Designing a minibinder for a YdhG-like protein

The binder covered the last helix of a YdhG-like domain-containing protein from Bacteroidota, along with neighbouring loops. This surface mixes acidic side chains with exposed hydrophobic ones. All structures and effects described here came from a prediction model and may not reflect real binding.

Target sequence: MLLRKAGKIEKLTEYLHMQLARHKDFDSFLDDLNPSERTICLFLKQLIQLNFPELTVTWGYGVPYFKGRKRIFFLYPASMPYSGIQEGVNLGFTRGYQLSNDHGLIQMGQRKEVGYFCLTHLANISSEQLLEILHEAILLDGIQ

Starting binder sequence: MTRYEIVRLLFRLARGLRRAKDPAPAIEKLDPAEKVLVRTYFEGGSGNLSRAVRAYRRYRRENA

At the start, the binder's first helix lay along the target's Glu128, Leu131, Glu132, His135, Ile138 and Leu139. Its third helix reached Glu136, Leu139 and Leu140, and its fourth met the loop carrying Ser100 and Asp102. Every change was made in the binder, on the running best, which was initially this starting design.

The Tyr4→Arg/Ser50→Pro variant's predicted affinity sank far below the running best. Tyr4, in the first helix, had rested against target Glu128 and Leu131, while Ser50, in the fourth, had hydrogen-bonded to Asp102 through both backbone and side chain. The variant could not be placed reliably. Arginine lacks the aromatic ring, and proline has neither a hydroxyl nor a backbone NH, so either change could have been responsible.

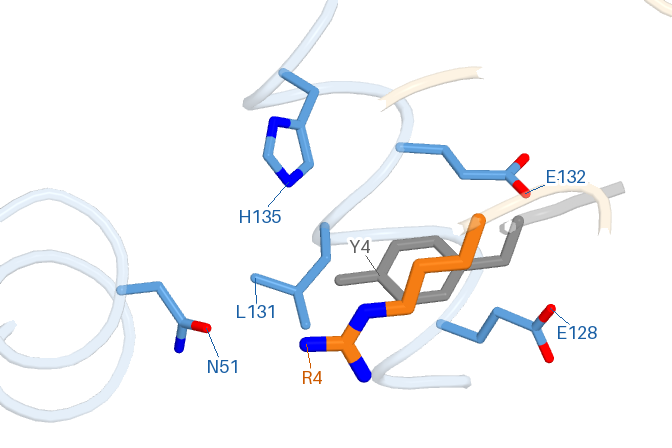
Tyr4→Arg near target Glu128, Leu131, Glu132 and His135, with the old side chain gray, the new one orange and target residues blue. Dashes in these pictures mark polar contacts in a single prediction; the text follows the consensus of the predictions, so the two can differ.

The Ser46→Lys variant was predicted to bind more tightly than the running best. This loop serine had made no lasting contact, and the lysine only grazed target Ser100 and Asn101. A positive charge may suit this acidic neighbourhood, though no salt bridge appeared. Lys46 was carried forward.

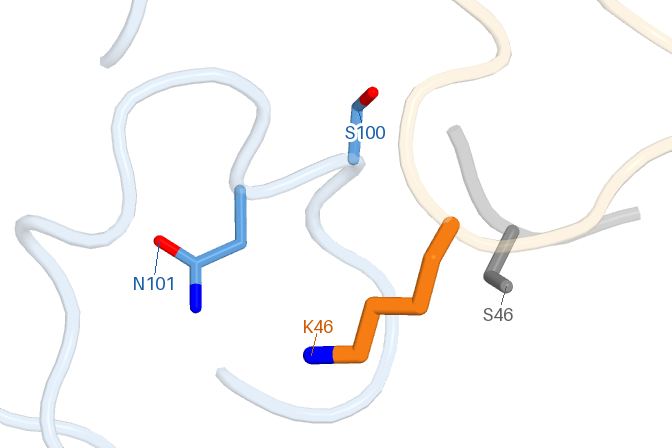
Ser46→Lys beside target Ser100 and Asn101.

With Arg15→Lys/Tyr41→Leu, the binder badly underperformed the running best in prediction. Arg15, in the first helix, had no regular partner, but Tyr41, in the third, had hydrogen-bonded to target Glu136 and leaned on Leu139. No dependable binding arrangement emerged. Leucine cannot make that hydrogen bond, making it the likelier cause, although the changes were not separated.

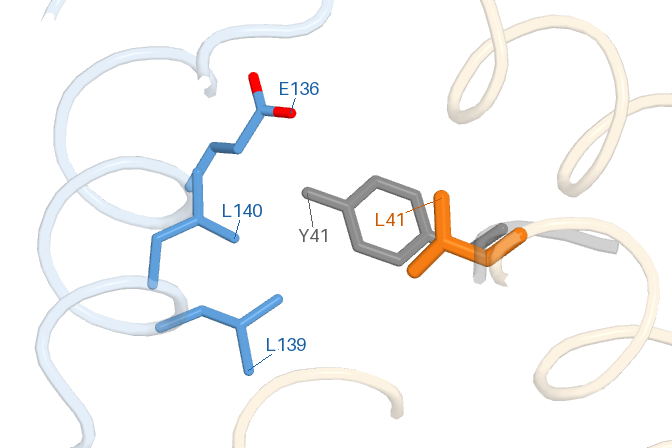
Tyr41→Leu near target Glu136, Leu139 and Leu140, with the variant laid onto the earlier design's pose.

When Phe11→Leu was applied, the modelled hold on the target weakened. Phe11, midway along the first helix, had sat against target Leu139, and with leucine the binder's placement became uncertain. Hydrophobicity alone was apparently insufficient here, perhaps because leucine lacks the ring's reach and flat face.

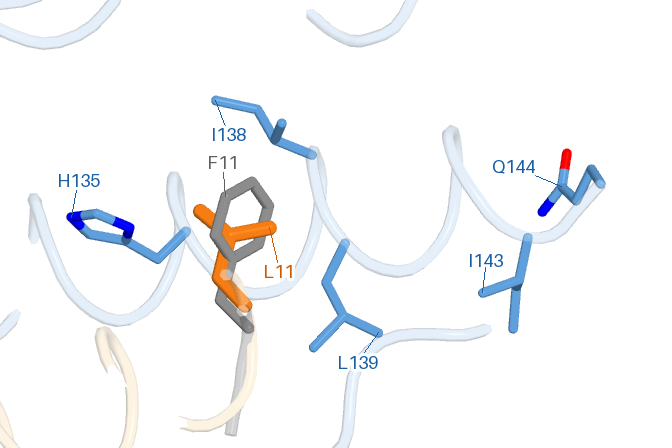
Phe11→Leu near target His135, Ile138 and Leu139.

For Phe42→Tyr/Leu49→Val, predicted binding went up. Position 42, in the third helix, had no persistent contact just before or after the change. In the fourth helix, Val49 kept the backbone hydrogen bond to target Ser100 and nestled against that residue, whereas leucine had touched Glu132. Binder Tyr4 also picked up target Glu128, and binder Arg18 was no longer near the like-charged target Arg69. Neither change could be credited alone, and both were kept.

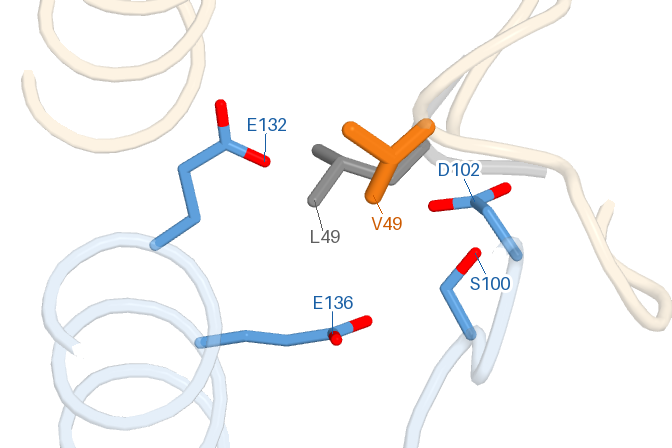
Leu49→Val among target Ser100, Asp102, Glu132 and Glu136.

The Phe11→Glu/Arg15→Thr variant's computed affinity fell far below the running best. Phe11 had been lying against target His135, Glu136 and Leu139. The glutamate instead hydrogen-bonded to His135 and Gln144, and Thr15 touched Gln144 where arginine had brushed Leu139 and Ile143. The binder shifted, gaining hydrogen bonds near its N-terminus but losing others, including the one from Tyr41 to target Glu136. New polar contacts probably could not repay the lost cover over Leu139, and both changes made the binder more negative against an acidic surface.

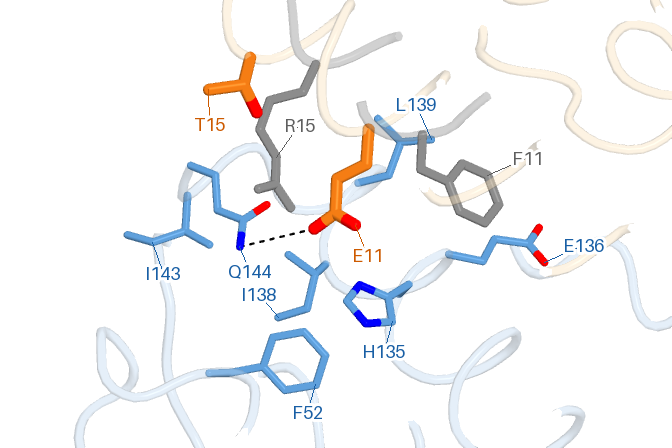
Phe11→Glu/Arg15→Thr near target His135, Leu139, Ile143 and Gln144.

The Ala14→Tyr variant was expected to bind far less tightly than the running best. Ala14, in the first helix, had fitted against target Leu139, and the variant found no convincing position on the target. There was probably too little room for a ring.

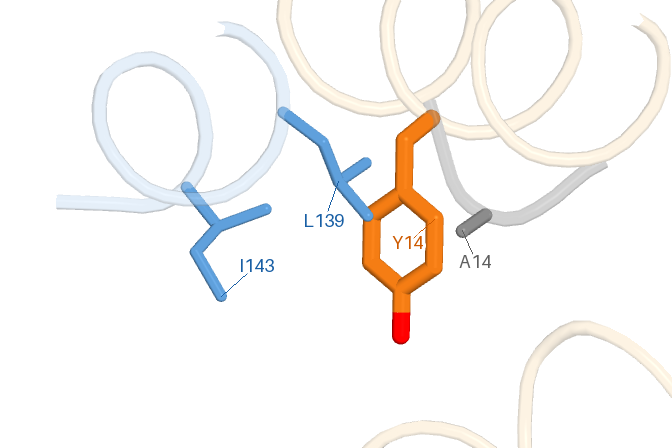
Ala14→Tyr beside target Leu139 and Ile143.

Assessed with Tyr4→Phe, the binder fell well short of the running best in prediction. The ring still met target Glu128 and Leu131 but no longer Glu132. Binder Gly47 and Val49 lost their backbone hydrogen bonds to target Ser100, although binder Arg15 gained a salt bridge with Glu54. The hydroxyl may suit a spot flanked by glutamates, even though it had shown no hydrogen bond of its own.

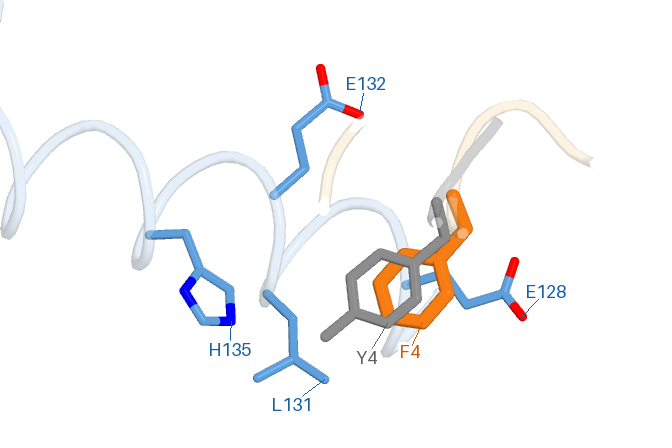
Tyr4→Phe among target Glu128, Leu131, Glu132 and His135.

When Phe11→Tyr was applied, the predicted interaction strengthened. The ring kept target His135 and Leu139, left Glu136, and reached Phe52 and Ile138, while the tyrosine hydrogen-bonded to Glu54. The binder shifted, bringing its Val7, Leu10 and Arg15 onto target His135, Leu139 and Glu54, respectively. The costs included the contact of Ala14 with target Leu139 and the bond from Tyr41 to target Glu136. Unlike leucine or glutamate, tyrosine offered both a ring for the hydrophobic patch and a hydroxyl for its acidic rim, which plausibly explained the gain. Tyr11 was retained.

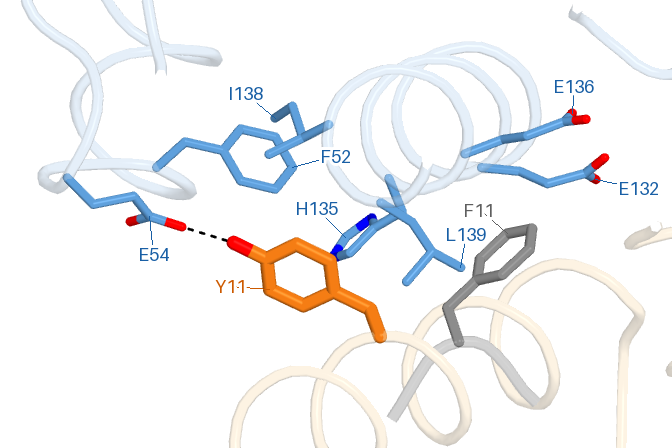
Phe11→Tyr among target Phe52, Glu54, His135, Ile138 and Leu139.

For Pro25→Ala, computed binding rose. Neither residue at this second-helix position engaged the target, so contacts did not explain the result. Alanine may simply suit the helix better. Ala25 joined the running best.

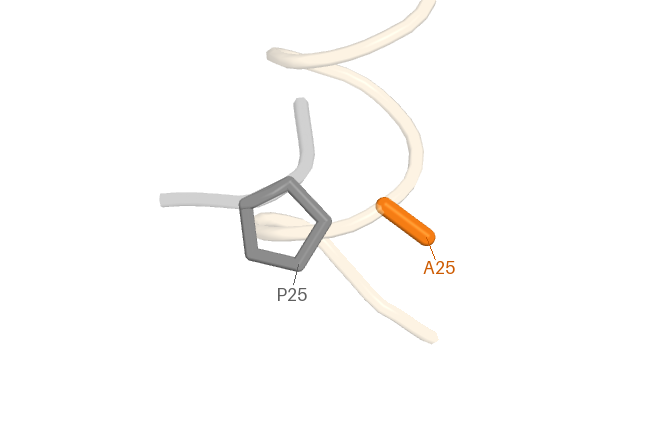
Pro25→Ala, with no target residue close enough to be drawn.

The Asn48→Ala variant's predicted affinity dropped far below the running best. Asn48, in the fourth helix, had only skimmed target Leu140, and alanine lost even that. So light a contact hardly accounted for the drop; the asparagine may have helped shape the binder locally.

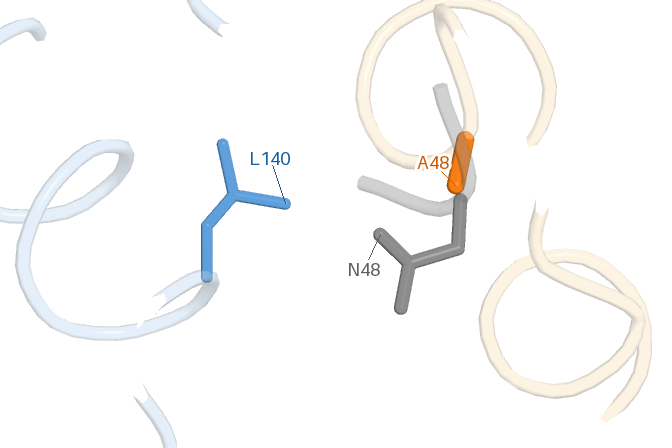
Asn48→Ala beside target Leu140.

The Leu17→Ile variant was predicted to bind about as tightly as the running best. Neither side chain at this first-helix position made sustained contact with the target, consistent with a neutral exchange of similar hydrophobic residues. Leu17 stayed.

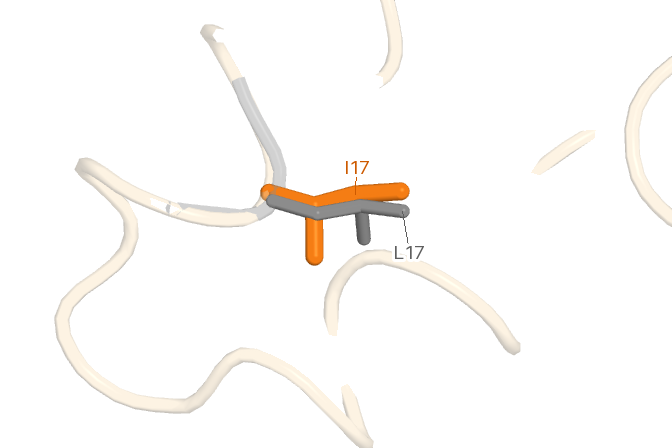
Leu17→Ile, with no target residue near enough to show.

With Gly16→Ala, the binder underperformed the running best in the model. This first-helix position was off the interface before and after. Elsewhere, binder Arg3 traded its salt bridge with target Glu136 for one with Asp102, and binder Tyr41 lost the hydrogen bonds it had by then formed with target Gln144 and the Leu139 backbone. The added methyl may have nudged the binder's helices.

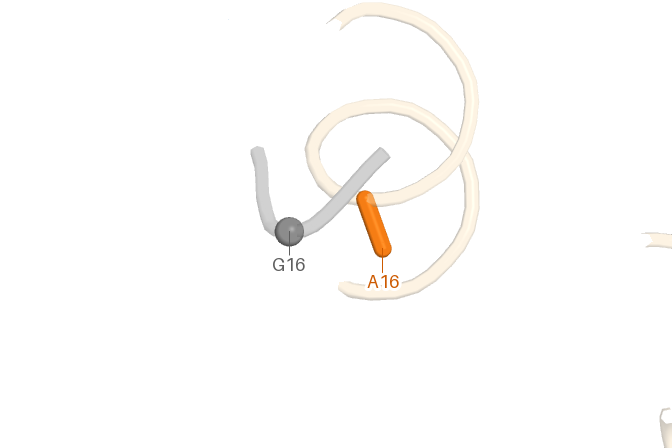
Gly16→Ala, with no target residue within drawing range.

When Val7→Ala/Leu10→Phe was applied, the expected hold on the target weakened sharply. These first-helix residues had covered target His135 and Leu139, respectively, and the variant had no trustworthy docked position. Shrinking one side chain could have left a gap, and enlarging the other could have caused crowding, but their effects were not separable.

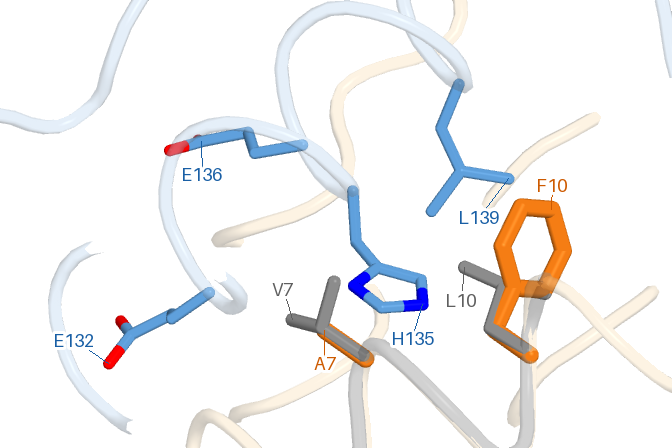
Val7→Ala/Leu10→Phe near target His135 and Leu139, with the variant laid onto the earlier design's pose.

For Arg39→Glu/Asn48→Ala, predicted binding went down steeply. Position 39, in the third helix, stayed clear of the target, and Ala48 again gave up the light touch on target Leu140. Binder Arg3 and Tyr4 gained contacts, but Tyr41 lost its bond to target Gln144 and Val49 came off target Leu139. Asn48→Ala had already been very costly alone, so this variant said little about Glu39.

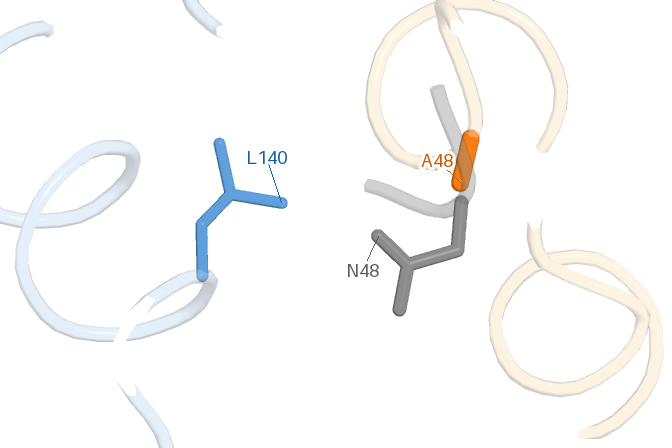
The Asn48→Ala change of this pair, beside target Leu140.

The Arg39→Glu variant's modelled affinity also sank far below the running best. Neither residue contacted the target, yet binder Arg3 switched from target Glu136 to Asp102, and binder Ala14 and Arg15 left target Gln144. The charge reversal may have been unfavorable near an acidic target, or may have disturbed the binder's own fold.

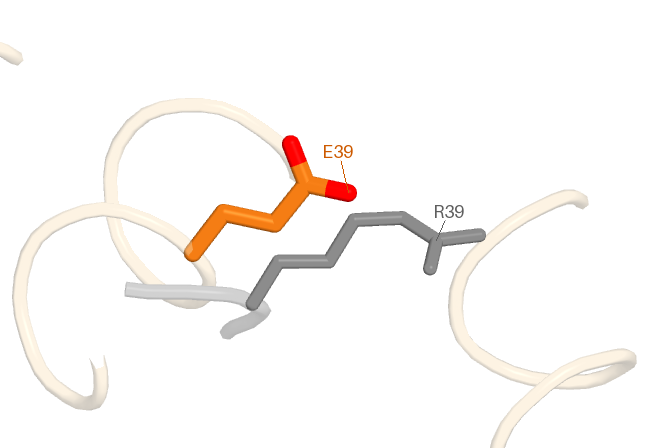
Arg39→Glu, with no target residue close enough to appear.

The Glu43→Ser variant was predicted to bind much less tightly than the running best. This third-helix position had no direct partner either way. Binder Arg3 and Ser50 gained bonds to target Asp102, but Tyr41 lost target Gln144 and Val49 lost target Leu139 and Leu140. Since removing a negative charge also hurt, net charge was evidently not the whole story, and Glu43 may have supported the binder's shape.

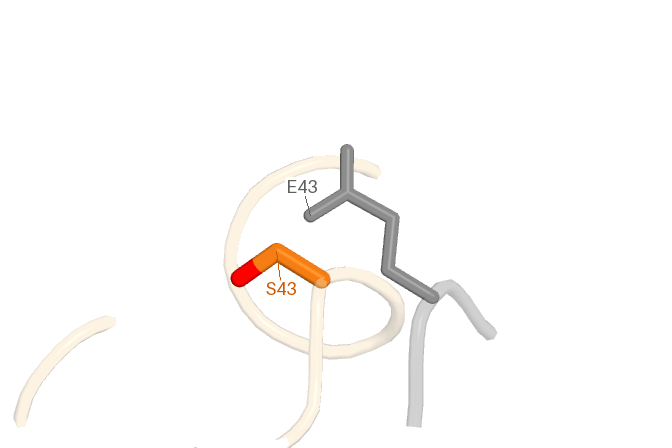
Glu43→Ser, with no target residue nearby to draw.

The best design overall carried Phe11→Tyr/Pro25→Ala/Phe42→Tyr/Ser46→Lys/Leu49→Val. It was predicted to bind far better than the start, with a confidently modelled interface.

Final binder sequence: MTRYEIVRLLYRLARGLRRAKDPAAAIEKLDPAEKVLVRTYYEGGKGNVSRAVRAYRRYRRENA

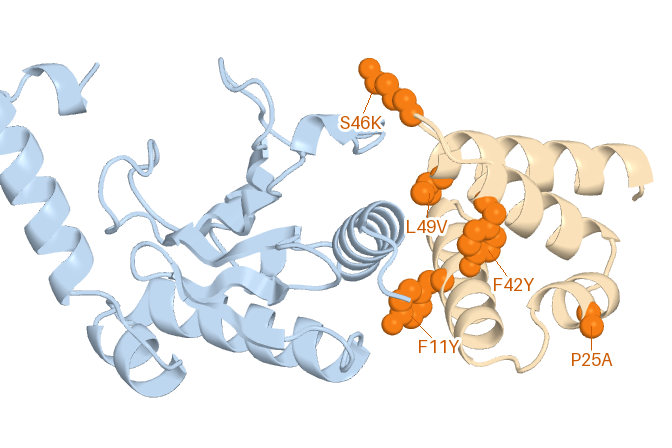
The whole final complex, with the target pale blue, the binder pale orange and side chains that differ from the start as orange spheres.

The predictions favored a binder that covers the target's hydrophobic patch around His135, Ile138 and Leu139 and meets its acidic border with hydroxyls and positive charges. Tyrosine was preferred at binder position 11, reaching target Phe52 and Glu54, and at position 4, against target Glu128, Leu131 and Glu132. Binder Tyr41 hydrogen-bonded to target Gln144 and the Leu139 backbone. Aliphatic side chains at binder positions 7, 10 and 49 covered target His135, Leu139 and Leu140, while binder Arg3 formed salt bridges with target Glu132 and Glu136, and binder Arg15 with target Glu54.

The predictions argued against removing the ring at binder position 11 or the hydroxyl at 4, and against adding bulk at 14. They also favored keeping binder Gly16, Arg39, Glu43 and Asn48, which made little or no contact with the target but may help hold the contacting residues in place.